Biochemist: The target is a DUF3168 domain-containing protein: MIQVVEYVNELLWDIADPLGIDVHYEEAVGENIQLPYMVFDLQSDATASKYSEKFTVTVNIWGVSEHFKKLDIASQEIYDAVVNRTVIDPCKSLSIQTDFISRMNLPVDDLEMRCKEVRFSLVKYRTSGHDTK

The starting minibinder is: SLLGGRTFEDLIALPSAELIRVLHRAVARFQRAAARRRARIGSEARRRAVDAATSRKARRLKRLISRIYIALPFESDDYLRHLQDFRDEIN

The two are predicted to dock like this:
């Protein structure tokens, strides 16, 4: 679980940092939260196998009217980074497959606020064939 | 550097009280450096450039704090709240 959260956090920060977007895990907390920002969470899928764990990742990207182009760009870059992707990092013993689930604009009562949501699946494979404990 | 050359792995290996002190000093150094740079600026164009660079440094420090937060999920709520407070102070 922690390794998957670290992977998603770094993937989102790689996209967000050049756009000037902050990233939060689970919730944005504080009195001085800066816009735009994205917040992500992971939901573990109960159908995990002996060989893999499956997660649904939900990303919500928040901003006001001056940020709307950035929100669209971030949404698209997340899509591009996760659609039908396989990532293998032997140094971290990490084998991940992601795919896109959905993208939508969430309804917001505030006339100046927008929230774009991106959801994707993430399957983490266990290291090949043997365990250490 | 703000962290005295410590890596991420060095930071998460510290006792919680020591890590909080290290982060507190790093945030204070960042804020003082940002204020000094802004105080030297006489033109609007230079001010915008300094503000952009300051914002990039702020995001890098917030990104580090996010990594630490994620790496230490079983710490007390008080400890985790301190990490979020540092992000708020950087903003």
């Amino acid at each position: 679980m922690i390794q998957v959260v670290e992977y998603v956090n770094e993937l989102l920060w790689d996209i967000a940092d050049p756009l000037g977007i902050d990233v939060h895990y689970e919730e944005a907390v504080g009195e001085n939260i800066q816009l735009p920002y994205m917040v992500f969470d992971l939901q573990s899928d109960a159908t995990a196998s002996k060989y893999s764990e499956k997660f649904t990742v939900t990303v919500n990207i928040w901003g006001v009217s001056e940020h709307f182009k950035k929100l669209d760009i971030a949404s698209q870059e997340i899509y591009d980074a996760v659609v039908n992707r396989t990532v293998i990092d032997p140094c971290k013993s990490l084998s991940i497959q992601t795919d896109f689930i959905s993208r939508m604009n969430l309804p917001v009562d505030d006339l100046e606020m927008r929230c774009k949501e991106v959801r994707f699946s993430l399957v983490k494979y266990r290291t090949s064939g043997h365990d250490t404990k | 550097s703000l962290l005295g050359g410590r890596t991420f792995e060095d930071l998460i290996a510290l006792p919680s009280a020591e890590l909080i002190r290290v982060l507190h000093r790093a945030v204070a150094r960042f804020q003082r450096a940002a204020a000094r740079r802004r105080a030297r600026i006489g033109s609007e164009a230079r001010r915008r450039a300094v503000d952009a660079a300051t914002s990039r440094k702020a995001r890098r420090l917030k990104r580090l704090i996010s990594r630490i937060y994620i790496a230490l999920p079983f710490e007390s709520d008080d400890y985790l709240r301190h990490l979020q407070d540092f992000r708020d102070e950087i903003n």

Structural biologist: All structures and changes in binding here are predictions, not measurements.

Biochemist: Should I prioritize D88W when choosing which binders to make?

Structural biologist: No, predicted binding falls. In the binder's fourth helix, D88 rests against target G30 and hydrogen-bonds to N32 and the backbone of E31 and N32. Tryptophan touches E31 and N32 but loses those bonds, which probably explains the drop.

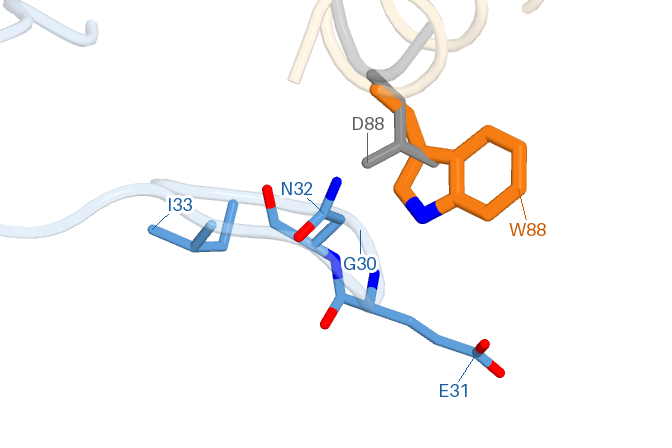
D88W near target G30, E31 and N32, with the old side chain gray, the new one orange and target residues blue. Dashes in these pictures mark polar contacts in a single prediction; the description keeps to bonds found in a majority of the models.

Biochemist: What does P73G do to binding?

Structural biologist: It greatly weakens predicted binding. P73, in binder helix 3, only grazes target I2, and the glycine variant has no reliable placement on the target. So slight a contact explains little, though glycine's flexibility may unsettle the helix.

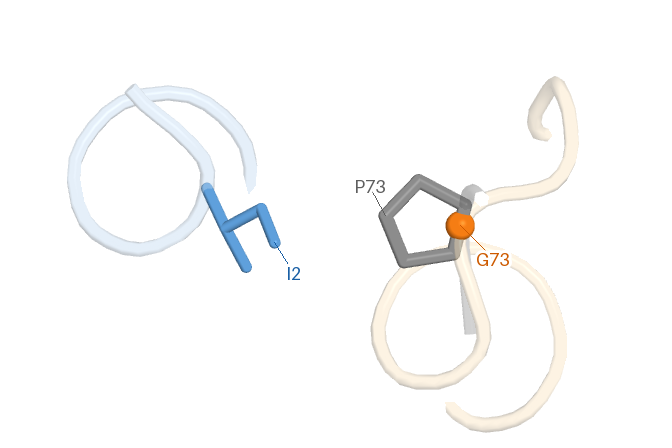
P73G laid onto the earlier pose, beside target I2.

Biochemist: Does R59Y make the binder less effective?

Structural biologist: Yes, far less, by prediction. R59, in helix 3, forms a salt bridge with target D17, hydrogen-bonds to its backbone and lies against G20. With tyrosine, no convincing complex emerges. Its rigid ring may fit poorly where a flexible chain lay.

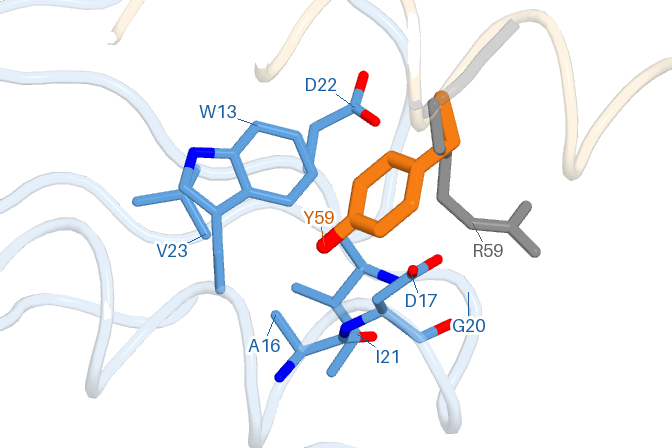
R59Y laid onto the earlier pose, near target W13, D17 and G20.

Biochemist: After S66Y, does binding go down?

Structural biologist: Yes, modelled binding drops steeply. S66, in helix 3, lightly brushes target N9, W13 and V23, and the variant finds no dependable binding position. There is probably too little room for a ring.

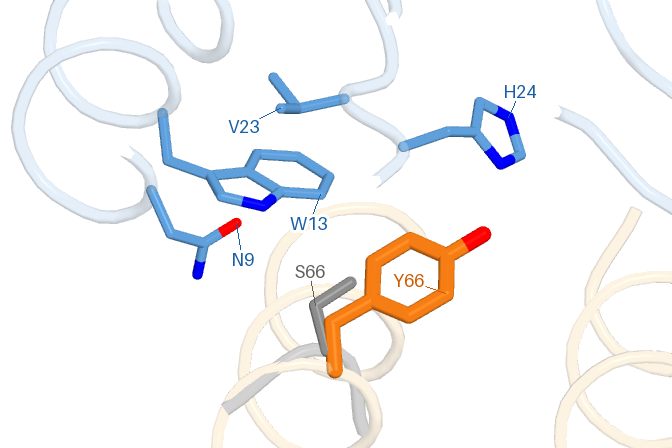
S66Y laid onto the earlier pose, near target N9, W13 and V23.

Biochemist: Is the binder improved by R63L?

Structural biologist: It appears not; predicted binding is much worse. R63, also in helix 3, pairs with target E10 and D14 while leaning on W13. Leucine cannot form those salt bridges, a likely reason the variant cannot be placed with confidence. The starting sequence remains the best design so far.

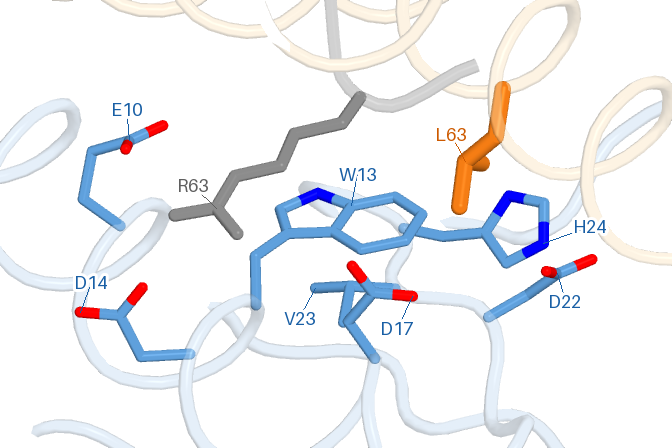
R63L laid onto the earlier pose, near target E10, W13 and D14.

Biochemist: Is binding enhanced in the L23A variant?

Structural biologist: Yes, predicted binding is greatly enhanced. Neither residue at this helix 2 position keeps a contact with the target, but the binder shifts. Binder H24 now meets target V29 and G30, and binder K62 meets target W13. Meanwhile, binder R67 stops packing against target E10, binder I70 leaves target E6, and binder R87 loses its hydrogen bond to the target's V23 backbone. The smaller side chain may let the helices settle differently. L23A is carried forward.

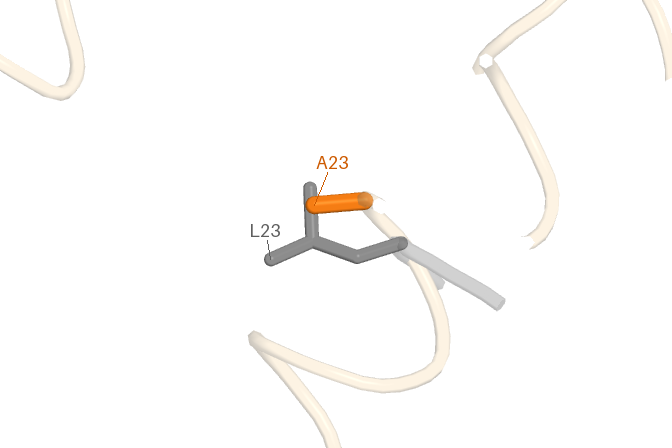
L23A with the old binder laid onto the new pose and no target residue close enough to draw.

Biochemist: Should I prioritize adding D78E?

Structural biologist: There is no particular reason to; predicted binding is about unchanged. D78, in helix 4, sits near the like charge of target E6. Glutamate has no lasting target contact, so easing that repulsion seems to count for little.

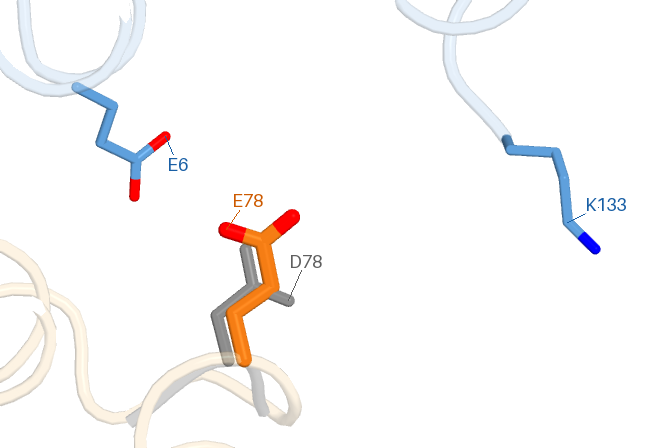
D78E with target E6 and K133.

Biochemist: What does Q31E do to binding?

Structural biologist: Nothing notable; computed binding holds steady. Glutamine and glutamate at this helix 2 position both just skim target Q34, probably too lightly for charge to matter.

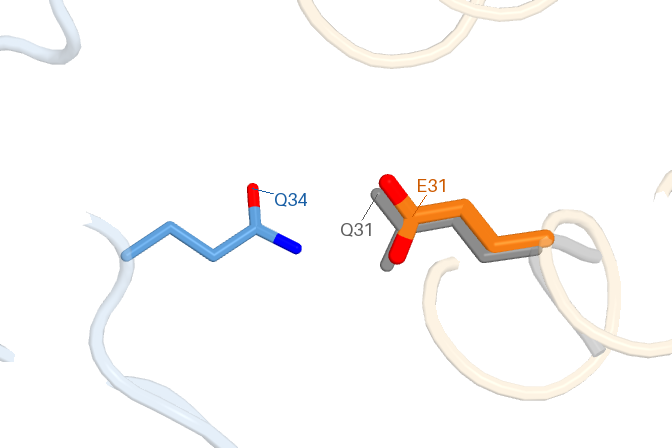
Q31E beside target Q34.

Biochemist: Does E44R render the binder less effective?

Structural biologist: Yes, it is predicted to bind far less well. Position 44, in helix 3, has no stable target contact with either side chain, yet the binder moves. Binder F8 picks up target I2 and E6, and binder E9 hydrogen-bonds to target Q3. Binder H24 leaves target V29 and G30, and binder R59 loses its bond to the target's D17 backbone. The charge reversal presumably acts indirectly.

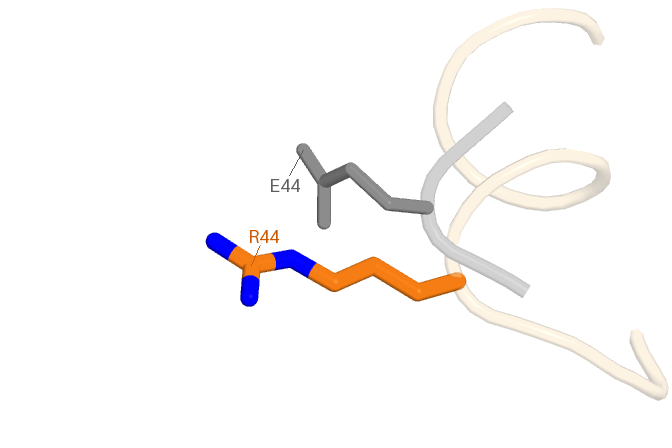
E44R, with no target residue near enough to show.

Biochemist: With P73K, does binding go down?

Structural biologist: No, predicted binding goes up instead. In the best design so far, the proline has no steady hold on the target. Lysine lies against target Y25 and forms a salt bridge with E26, while binder F74 gains contacts with target V5 and Y25. Glycine fared badly here, although before L23A, so the gain probably reflects lysine's reach and charge more than the removal of proline. P73K is kept alongside L23A.

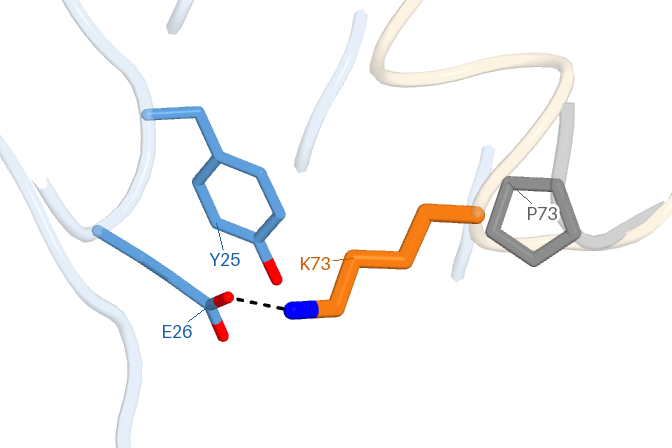
P73K with target Y25 and E26.

Biochemist: Is that binder improved by V50F?

Structural biologist: It appears not; predicted binding hardly changes. Neither side chain engages the target from this part of helix 3. Binder R63 gains a salt bridge with target D17, without evident benefit.

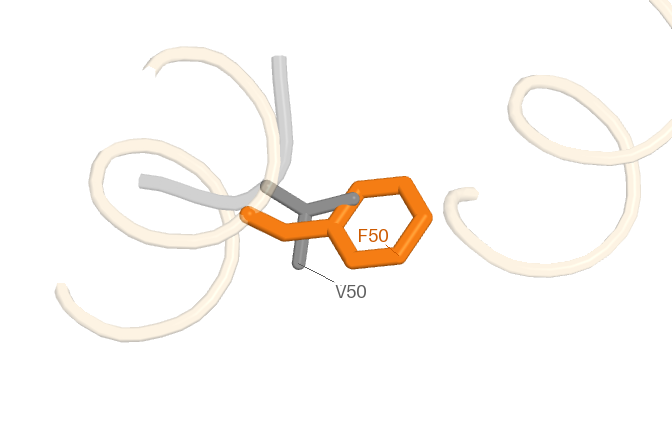
V50F, with no target residue close enough to draw.

Biochemist: Does K62H enhance binding?

Structural biologist: No, modelled binding is greatly diminished. K62, in helix 3, rests on target W13 and D22, forms a salt bridge with D22 and hydrogen-bonds to Q34. Histidine keeps only the W13 contact. Shorter and mostly uncharged, it seems unable to replace lysine's amino group.

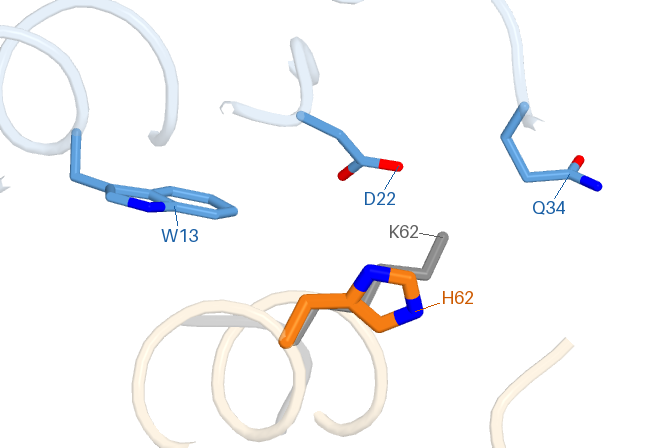
K62H with target W13, D22 and Q34.

Biochemist: Does H24N deserve priority?

Structural biologist: Not especially; expected binding is about the same. Asparagine gives up the contacts that this helix 2 histidine makes with target V29 and G30, and binder R25 loses its contact with target E31. These loop contacts therefore look dispensable, which suggests they do not by themselves explain the gain from L23A.

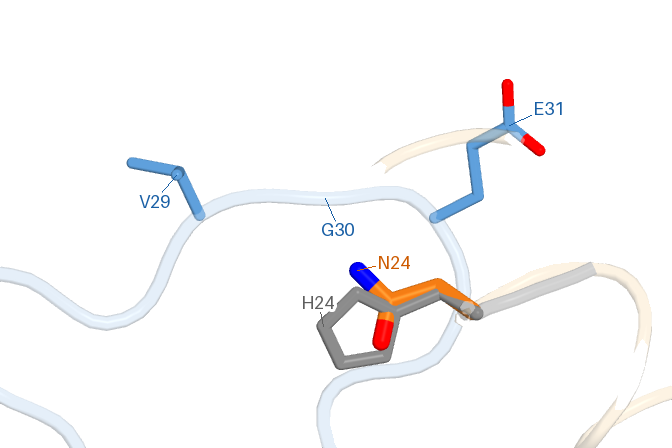
H24N with target V29, G30 and E31.

Biochemist: What does R59M do to binding?

Structural biologist: Little; predicted binding holds steady. Methionine loses arginine's salt bridge and backbone hydrogen bond to target D17, but nestles against W13, D17, G20 and I21. The broader packing may compensate. Tyrosine did badly here in the starting design, so a long, flexible shape may matter more than charge.

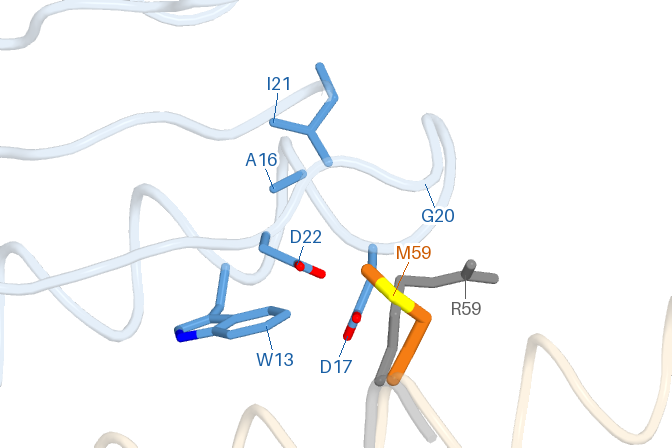
R59M among target W13, D17, G20 and I21.

Biochemist: Does Q31E make the binder less effective now that P73K is present?

Structural biologist: No, it is predicted to be about equally effective. Either residue again only grazes target Q34. Binder K73 loses its packing against target Y25, at no apparent cost.

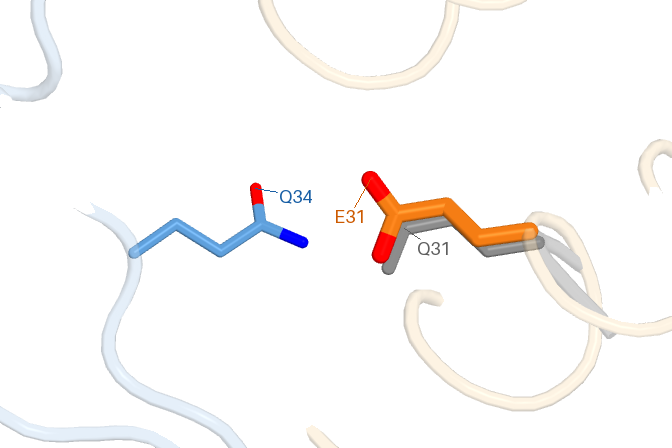
Q31E with target Q34.

Biochemist: Does binding fall after I70Y?

Structural biologist: Yes, computed binding falls. I70, in helix 3, fits against target V5, N9 and Y25. Tyrosine keeps these partners, adds I2 and E6, and hydrogen-bonds to E6, while binder D78 no longer sits near that glutamate. These contacts do not explain the loss, though the larger, more polar side chain may suit the patch less well.

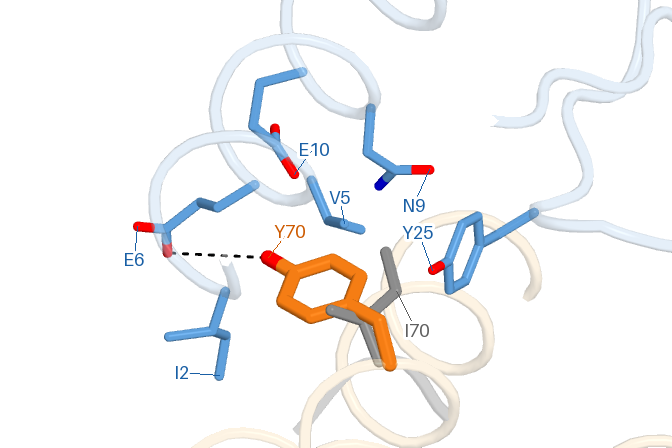
I70Y with target I2, V5, E6, N9 and Y25.

Biochemist: Is the best design so far, with P73K in place, improved by E44R?

Structural biologist: It appears not; predicted binding again worsens sharply. Neither residue holds the target directly. Binder F8 again gains target I2 and E6, and binder R59 bonds to the target's I21 backbone, while binder H24 and R25 lose the target loop from V29 to E31. Since H24N sheds those loop contacts harmlessly, the cause remains unclear.

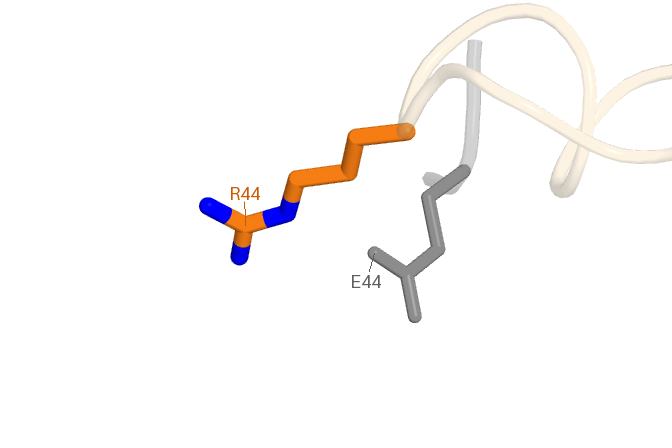
E44R with the old binder laid onto the new pose and no target residue near enough to show.

Biochemist: Which design is best overall?

Structural biologist: The one carrying the substitutions L23A and P73K. It is predicted to bind far better than the start, with a confidently modelled interface.

Its sequence is: SLLGGRTFEDLIALPSAELIRVAHRAVARFQRAAARRRARIGSEARRRAVDAATSRKARRLKRLISRIYIALKFESDDYLRHLQDFRDEIN

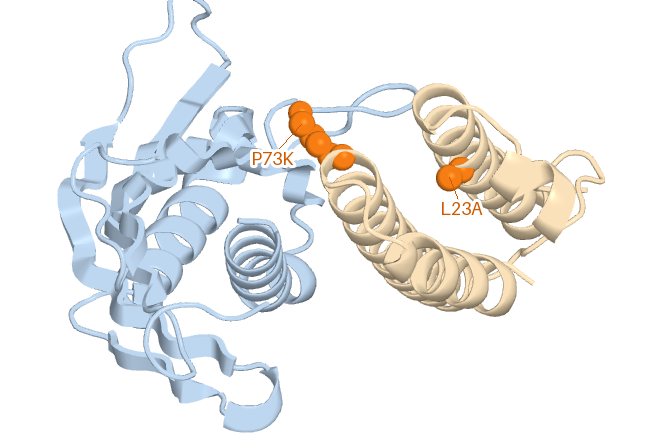
The final complex, with the target pale blue, the binder pale orange and the side chains changed by L23A and P73K as orange spheres.

Biochemist: What does this target want from a binder?

Structural biologist: The predictions favor a helix that offers long, positive side chains to the target's acidic residues. Binder K62 pairs with target D22, binder R63 with target E10 and D14, and binder K73 with target E26. Binder R67 also pairs with target E10, though no variant tests it. Binder R59 meets target D17, but flexible methionine serves about as well.

Alongside these charges, binder Y69, I70 and F74 provide hydrophobic packing around target Y25, with the latter two reaching target V5. Isoleucine is preferred to tyrosine at binder position 70. A small polar residue seems to suit position 66, where serine ends up hydrogen-bonded to target N9 and W13. Away from the interface, the binder does much better with alanine than leucine at 23, and with glutamate than arginine at 44.

The predictions argue against tyrosine at binder positions 59 and 66, shorter uncharged residues at 62 and 63, and glycine at 73. Tryptophan at 88 is also disfavored, at least in the starting pose. The substitutions tried at 24, 31, 50 and 78 make little predicted difference.